The starting design is an antibody Fv directed at a putative nucleic acid-binding protein with a PIN domain, from Chamaesiphon. All structures and outcomes here come from prediction rather than measurement, so real binding may differ.

Target: MSIWILDTDHLSLLHRENSQLIERLSLHQQDRVVITIVTAEEQLRGRLSVISKASDPKSKTSLSLAYQNLRLTIESLQEFEQIDFDLEAESIYHQLRQQKIRIGTQDLRIASIALANQATLLTRNYRDFSQVPNLIIDDWTRADR

Starting design: VH: EVQLEQSGAELMKPGASVKISCKATGYTSSLYNSEWIKQRPGHSLEWIGEIKPLEDEEYYNEKVKGKVTFTADASSNTAYMQLSSLTSEDSAVYYCARRRYDLVYWGQGTTLTVSS VL: DIELTQSPATLSVTPGDSVSLSCRASQSVNRLLHWYQQKSHESPRLLIKYANRLDSGIPSRFSGSGSGTDFTLSINSVETEDFGVYFCQQRESDPPTFGGGTKLDIK

A model of the two together, with the target as the first chain:
Amino acid sequence: MSIWILDTDHLSLLHRENSQLIERLSLHQQDRVVITIVTAEEQLRGRLSVISKASDPKSKTSLSLAYQNLRLTIESLQEFEQIDFDLEAESIYHQLRQQKIRIGTQDLRIASIALANQATLLTRNYRDFSQVPNLIIDDWTRADR
Amino acid sequence: EVQLEQSGAELMKPGASVKISCKATGYTSSLYNSEWIKQRPGHSLEWIGEIKPLEDEEYYNEKVKGKVTFTADASSNTAYMQLSSLTSEDSAVYYCARRRYDLVYWGQGTTLTVSS
Amino acid sequence: DIELTQSPATLSVTPGDSVSLSCRASQSVNRLLHWYQQKSHESPRLLIKYANRLDSGIPSRFSGSGSGTDFTLSINSVETEDFGVYFCQQRESDPPTFGGGTKLDIK
Repeated sequence: MSIWILDTDHLSLLHRENSQLIERLSLHQQDRVVITIVTAEEQLRGRLSVISKASDPKSKTSLSLAYQNLRLTIESLQEFEQIDFDLEAESIYHQLRQQKIRIGTQDLRIASIALANQATLLTRNYRDFSQVPNLIIDDWTRADR
Repeated sequence: EVQLEQSGAELMKPGASVKISCKATGYTSSLYNSEWIKQRPGHSLEWIGEIKPLEDEEYYNEKVKGKVTFTADASSNTAYMQLSSLTSEDSAVYYCARRRYDLVYWGQGTTLTVSS
Repeated sequence: DIELTQSPATLSVTPGDSVSLSCRASQSVNRLLHWYQQKSHESPRLLIKYANRLDSGIPSRFSGSGSGTDFTLSINSVETEDFGVYFCQQRESDPPTFGGGTKLDIK
């Protein structure tokens, strides 16, 4: 059984029903397709930011809608197994930071989880993640395999 | 089991507006996209558009822009389609569907007749 | 919009016959083509997704094949419950579109 980690971009495209991604998922029913707790944090942070803005009395954003969207996000995250940023991932993360790899800290944490689990990271961000040594990357949103 | 119940048949005059409902029961399906499909007698199925609640986005077939408006009520798990400025060409059976990834459920259809 | 052309328009058969229904797309839809069955006075029912994968609960006498522009739905040993109209649908390009249908009639 292979482990496939959906990066934040893949999770977002899945929610928008990218047809090629949905087809690929249907072909991998025997594998583990998961997200990281870091991706869950990113999704939730986005919703919390909207709620903060909607709390301004001058805001045009509906506060009730902002909380409804938070609820929907929590529900959608439960559709996937979430892999933790454990001690092994933390150790890898610190090693990668010492190597001066210039990608964002959230992305580096995701990469560290993927390495710790010997997983393939599914992402459209090849430019950044290809800088991480030994990280296996793929993109299920492309028609060509 | 998820079941979709659409509002009953409608007989309308040209120029009026109508609102068709589609209520889901069974498992919670607040994440499911709501789609609408038109079928005129003697014609194939025509996709009207959809609501994607998680993305808070609506998509309409270009052919129905200005004719159709989608709304939804998450608390009752009900989607709505409003058709305005009705003509005889709007006479059709209208289906709702709820889709999550490759899972799809269909309503029983709502017959709309527009007659002068 | 991607046009889907189904042939034949009507196919008359005796129960027990095997049949094939054709769907041709105006441009490649890869494998993002689905098949629906609609019986008289009923809503459409999904049969086959992604050209060749049976939906849950669909009898194995149904099968699909093809990719790109040419697709086939096959029914091995037609049963009386199979009579109705069959539609193909593409979801590769927005808007999703349907073919004109093939009516499967009793001979």

Binder residues are marked HC (heavy chain) or LC (light chain) and numbered sequentially along each chain; unmarked residues belong to the target. The heavy chain sits across L14 to E17 and the helix carrying L72, E75, S76 and E79. The light chain lies along the helix from S19 to S26. Each step applies swaps to the baseline, the best design so far.

Problem: HC R100 forms a salt bridge with E79, LC R31 forms one with E23, and LC R91 grazes S19. Does HC R100->K + LC R31->K + LC R91->S make this a weaker binder?

Solution: Yes, it is predicted to be far weaker, with no reliable placement on the target. Lysine keeps the charge but lacks arginine's broad hydrogen-bonding tip, which may matter, though no single swap can be blamed.

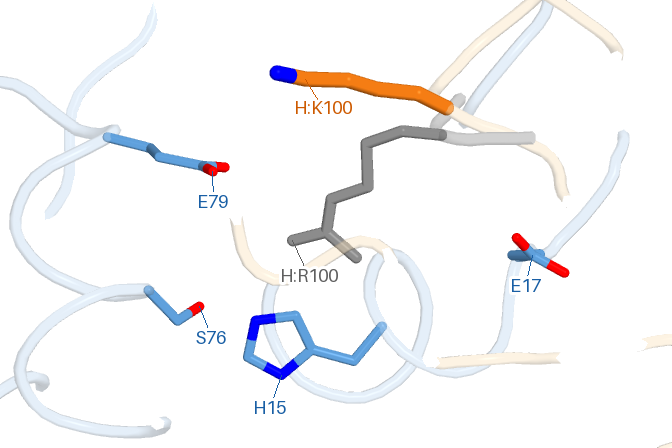
HC R100->K near H15, E17, S76 and E79, with the old side chain gray, the new one orange and target residues blue. These views use one predicted model apiece and draw its polar contacts as dashes; some don't hold up in repeat predictions, and the text doesn't count them.

Problem: HC N33 hydrogen-bonds to E17, HC E57 pairs with R16, and LC N30 brushes Q20. What does HC N33->P + HC E57->G + LC N30->T do to binding?

Solution: It weakens predicted binding. The glycine and threonine make no lasting contact, although HC E55 takes over the bridge to R16. Proline rests against E17 but cannot donate a hydrogen bond, a plausible cost.

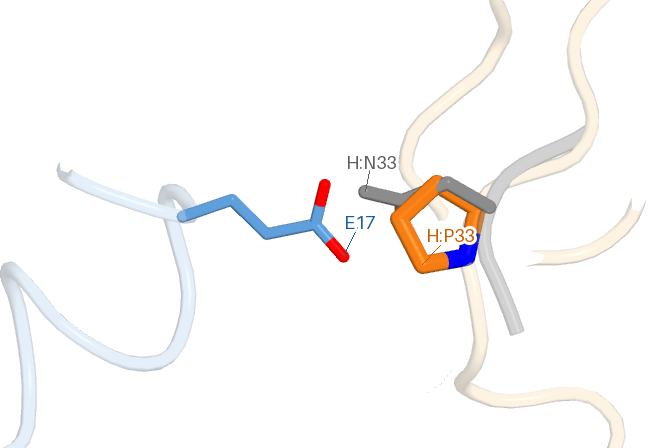
HC N33->P beside E17.

Problem: HC L54 nestles against H15, L72 and S76, its backbone bonded to R47, while LC R31 bridges to E23. Should HC L54->R + LC R31->L count as a downgrade?

Solution: Yes, a large predicted downgrade, with no dependable pose. A long, positive side chain probably fits poorly so close to R47, and leucine cannot pair with E23.

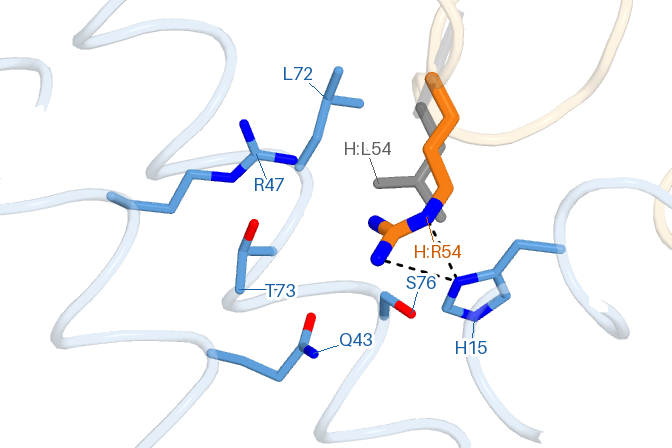
HC L54->R among H15, R47, L72 and S76.

Problem: HC Y101 rests on L14, and LC Y50 covers I22, E23 and S26. Does HC Y101->I + LC Y50->H weaken the binder?

Solution: Yes, the model expects weaker binding. Isoleucine still reaches L14, but histidine keeps only S26. The smaller side chains likely cover less of the target than the tyrosines do.

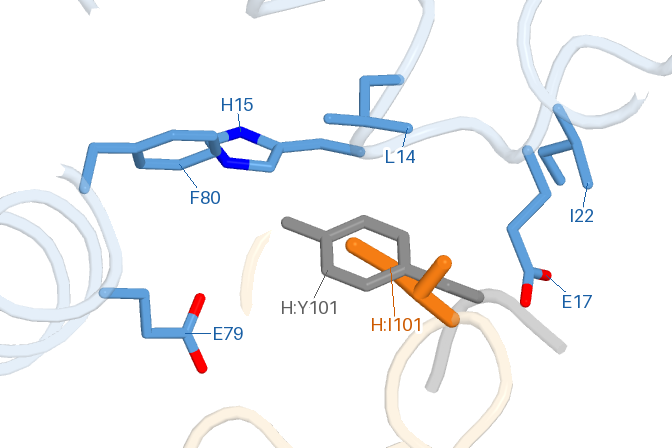
HC Y101->I near L14, I22, E79 and F80.

Problem: HC S30 hydrogen-bonds to E75, HC L31 lies against L72, E75, S76 and E79, and LC L32 meets S19. What does HC S30->D + HC L31->F + LC L32->V do to binding?

Solution: Nothing notable; predicted binding holds steady. Aspartate trades the E75 bond for a salt bridge with R71 and contact with L72. Phenylalanine and valine keep the leucines' partners, suggesting some latitude at both positions. The baseline stays.

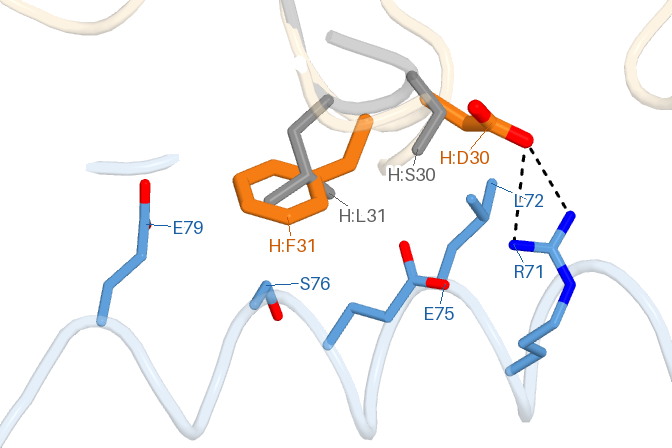
HC L31->F + HC S30->D beside R71, L72, E75, S76 and E79.

Problem: HC R99 pairs with E17, LC N30 skims Q20, and LC R31 pairs with E23. Is HC R99->H + LC N30->D + LC R31->Y a downgrade from the baseline?

Solution: Yes, a predicted downgrade. Histidine offers E17 only a hydrogen bond, while aspartate and tyrosine hardly reach Q20 and E23. Losing two salt bridges is the likely reason.

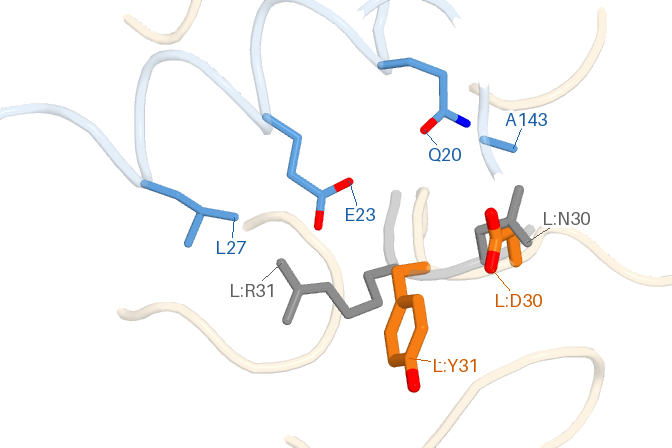
LC R31->Y + LC N30->D near Q20, E23, L27 and A143.

Problem: HC E57 and HC R99 form salt bridges with R16 and E17, respectively. Does HC E57->D + HC R99->L make a weaker binder?

Solution: Yes, far weaker in the prediction, which finds no convincing arrangement. Aspartate shortens the reach toward R16, and leucine deprives E17 of a positive partner. Both losses of HC R99 accompany setbacks, so its charge is a suspect.

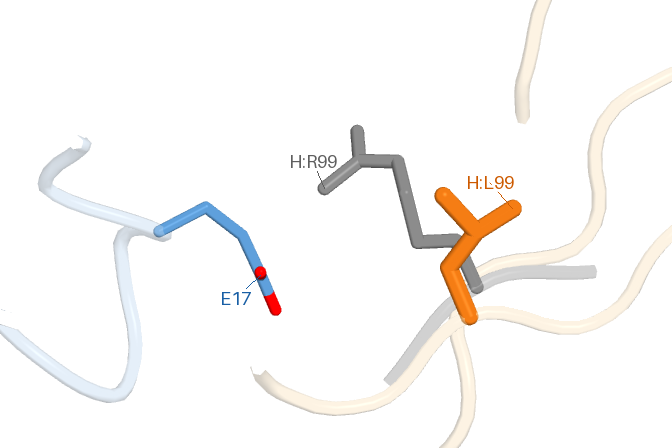
HC R99->L beside E17.

Problem: LC N30 only grazes Q20, and LC R53 leans on S26 and bonds to its backbone. What does LC N30->Y + LC R53->Q do to binding?

Solution: It strengthens predicted binding, and both swaps enter the baseline. Tyrosine reaches A143 and R145, while glutamine keeps a hydrogen bond to S26. The ring may add surface that the shorter threonine and aspartate cannot, though glutamine could share the credit.

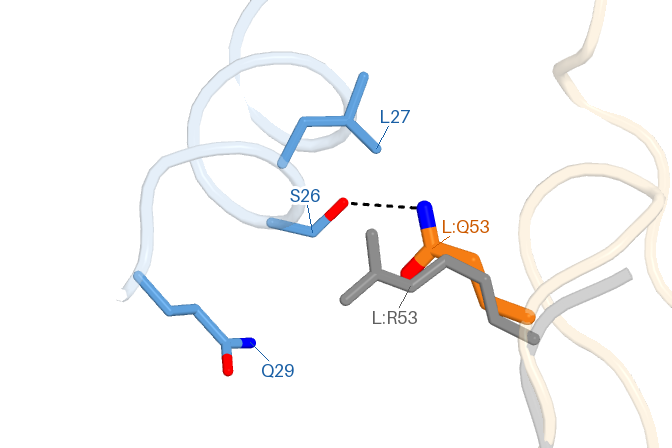
LC R53->Q near S26, L27 and Q29.

Problem: HC L31 lies along the helix from L72 to E79, and HC R100 bridges to E79. Should HC L31->V + HC R100->V be considered a downgrade?

Solution: Yes, a severe predicted downgrade, without a trustworthy pose. Valine may be too short to span a patch that leucine and phenylalanine both cover, and it cannot replace arginine's charge.

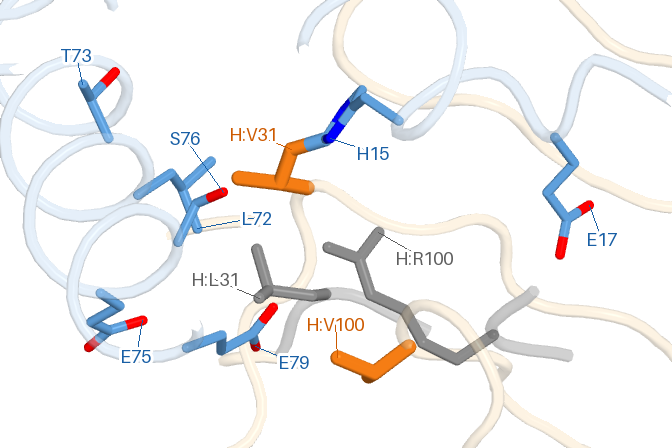
HC L31->V + HC R100->V near L72, E75, S76 and E79.

Problem: HC S30 now just brushes L72 and E75, while LC L32 presses against S19, Q20 and E23. Does HC S30->G + LC L32->A weaken the binder?

Solution: No, it is predicted to be stronger, and both swaps are kept. Neither small residue makes much contact, but LC Y50 gains S19, and LC E92 hydrogen-bonds to S19 and Q20, as LC R91 loses its backbone bond to S19. Removing bulk may let neighbors settle against the helix.

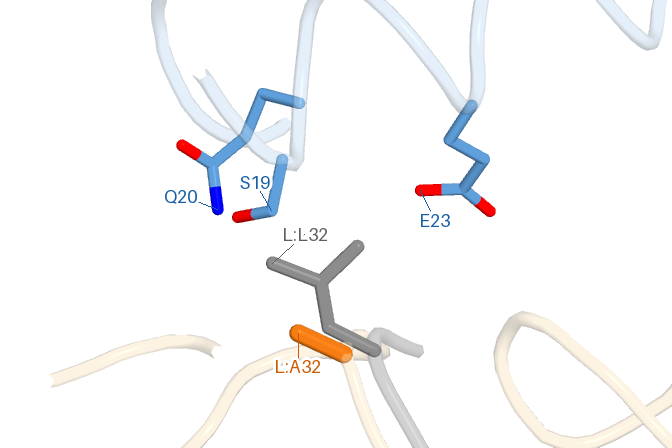
LC L32->A beside S19, Q20 and E23.

Problem: HC R100 pairs with E79, and LC Y50 spans S19, I22 and E23. What does HC R100->L + LC Y50->L do to binding?

Solution: It greatly weakens predicted binding. The HC leucine scarcely meets E79, and the LC leucine retains only E23. The lost salt bridge and reduced coverage probably both count, echoing earlier swaps at these positions.

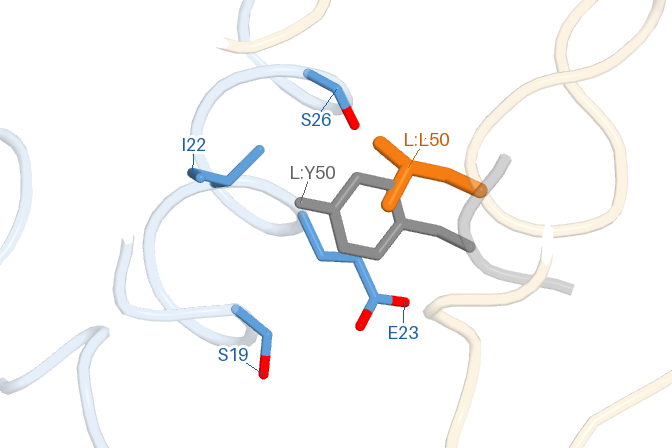
LC Y50->L against S19, I22, E23 and S26.

Problem: LC R31 lies against E23, and LC E92 hydrogen-bonds to S19 and Q20. Would LC R31->T + LC E92->A be a downgrade?

Solution: Yes, the model ranks it below the baseline. Threonine hydrogen-bonds to E23, but alanine has no stable contact, and HC K52 loses its bond to the R16 backbone. Shorter side chains seem to thin the polar network.

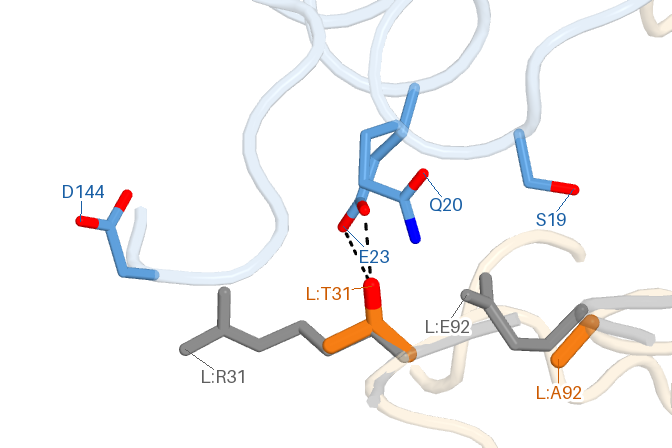
LC R31->T + LC E92->A near S19, Q20 and E23.

Problem: HC L54 sits against H15, L72 and S76, and LC E92 bonds to S19 and Q20. Does HC L54->V + LC E92->L make a weaker binder?

Solution: Yes, much weaker by prediction. Valine keeps H15, S76 and the backbone bond to R47 but misses L72. The LC leucine only skims S19 and Q20. Poorer filling and lost hydrogen bonds apparently outweigh a new bond from HC D56 to N69.

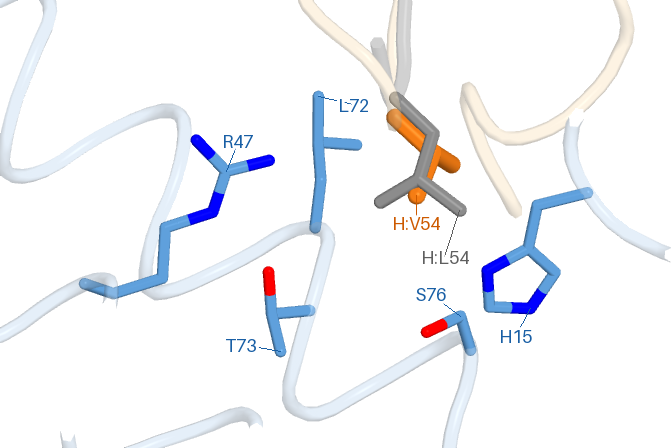
HC L54->V among H15, R47, L72 and S76.

Problem: HC E50 sits close to the like-charged E17, HC D56 grazes L65 and N69, and HC E57 bridges to R16. What does HC E50->S + HC D56->E + HC E57->V do to binding?

Solution: It strengthens predicted binding, and all three swaps join the baseline. Serine makes no regular contact but presumably relieves repulsion. The longer glutamate forms a salt bridge with R47 and a hydrogen bond with N69. Valine hardly meets R16, so that bridge appears dispensable here.

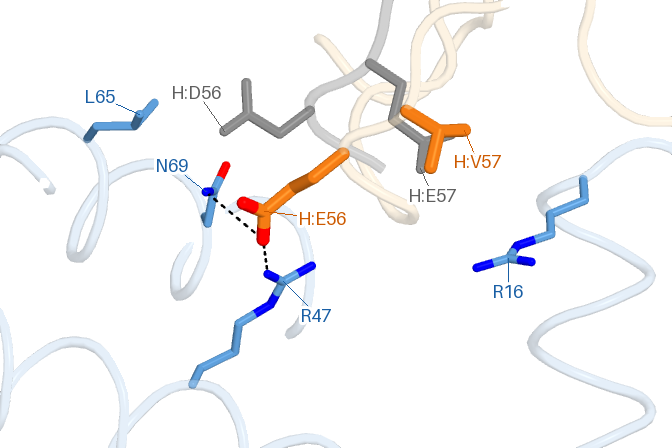
HC D56->E + HC E57->V near R16, R47, L65 and N69.

Problem: HC L54 contacts H15, L72 and S76, and HC Y59 lightly touches R16. Is HC L54->F + HC Y59->F a downgrade from the baseline?

Solution: Yes, a predicted downgrade. HC F54 trades S76 for T73, and HC F59 loses touch with the target. HC N33, HC K52 and HC E55 each lose a contact, so the bulkier ring may displace its neighbors.

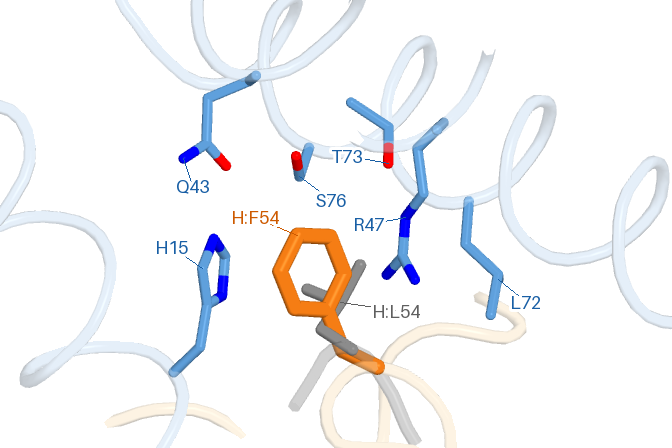
HC L54->F among H15, R47, L72, T73 and S76.

The best design carries HC S30->G + HC E50->S + HC D56->E + HC E57->V + LC N30->Y + LC L32->A + LC R53->Q, and its predicted binding is far better than the start's.

Final design: VH: EVQLEQSGAELMKPGASVKISCKATGYTSGLYNSEWIKQRPGHSLEWIGSIKPLEEVEYYNEKVKGKVTFTADASSNTAYMQLSSLTSEDSAVYYCARRRYDLVYWGQGTTLTVSS VL: DIELTQSPATLSVTPGDSVSLSCRASQSVYRALHWYQQKSHESPRLLIKYANQLDSGIPSRFSGSGSGTDFTLSINSVETEDFGVYFCQQRESDPPTFGGGTKLDIK

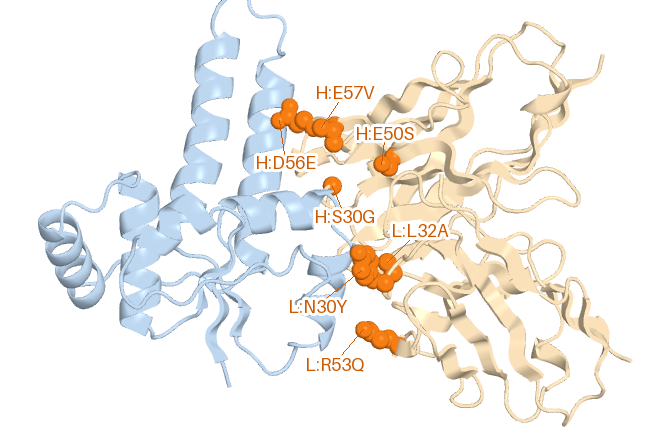
The final complex, with the target pale blue, the binder pale orange and changed side chains as orange spheres.

Because swaps came in groups, each position's role is an inference. The predictions favor positive partners for the target's acids: HC R99, HC K52 and LC R91 at E17, HC R100 at E79, and LC R31 at E23. They favor glutamates at HC 55 and HC 56 for R16 and R47, and hydrogen bonds from HC N33 to E17, LC E92 to Q20 and LC Q53 to S26.

For packing, they favor leucine at HC 54, leucine or phenylalanine at HC 31, and tyrosines at HC 101, LC 30 and LC 50, with small residues at HC 30 and LC 32. They weigh against an acid at HC 50 beside E17, replacing the bridging arginines, resizing HC L54, and shrinking LC Y50.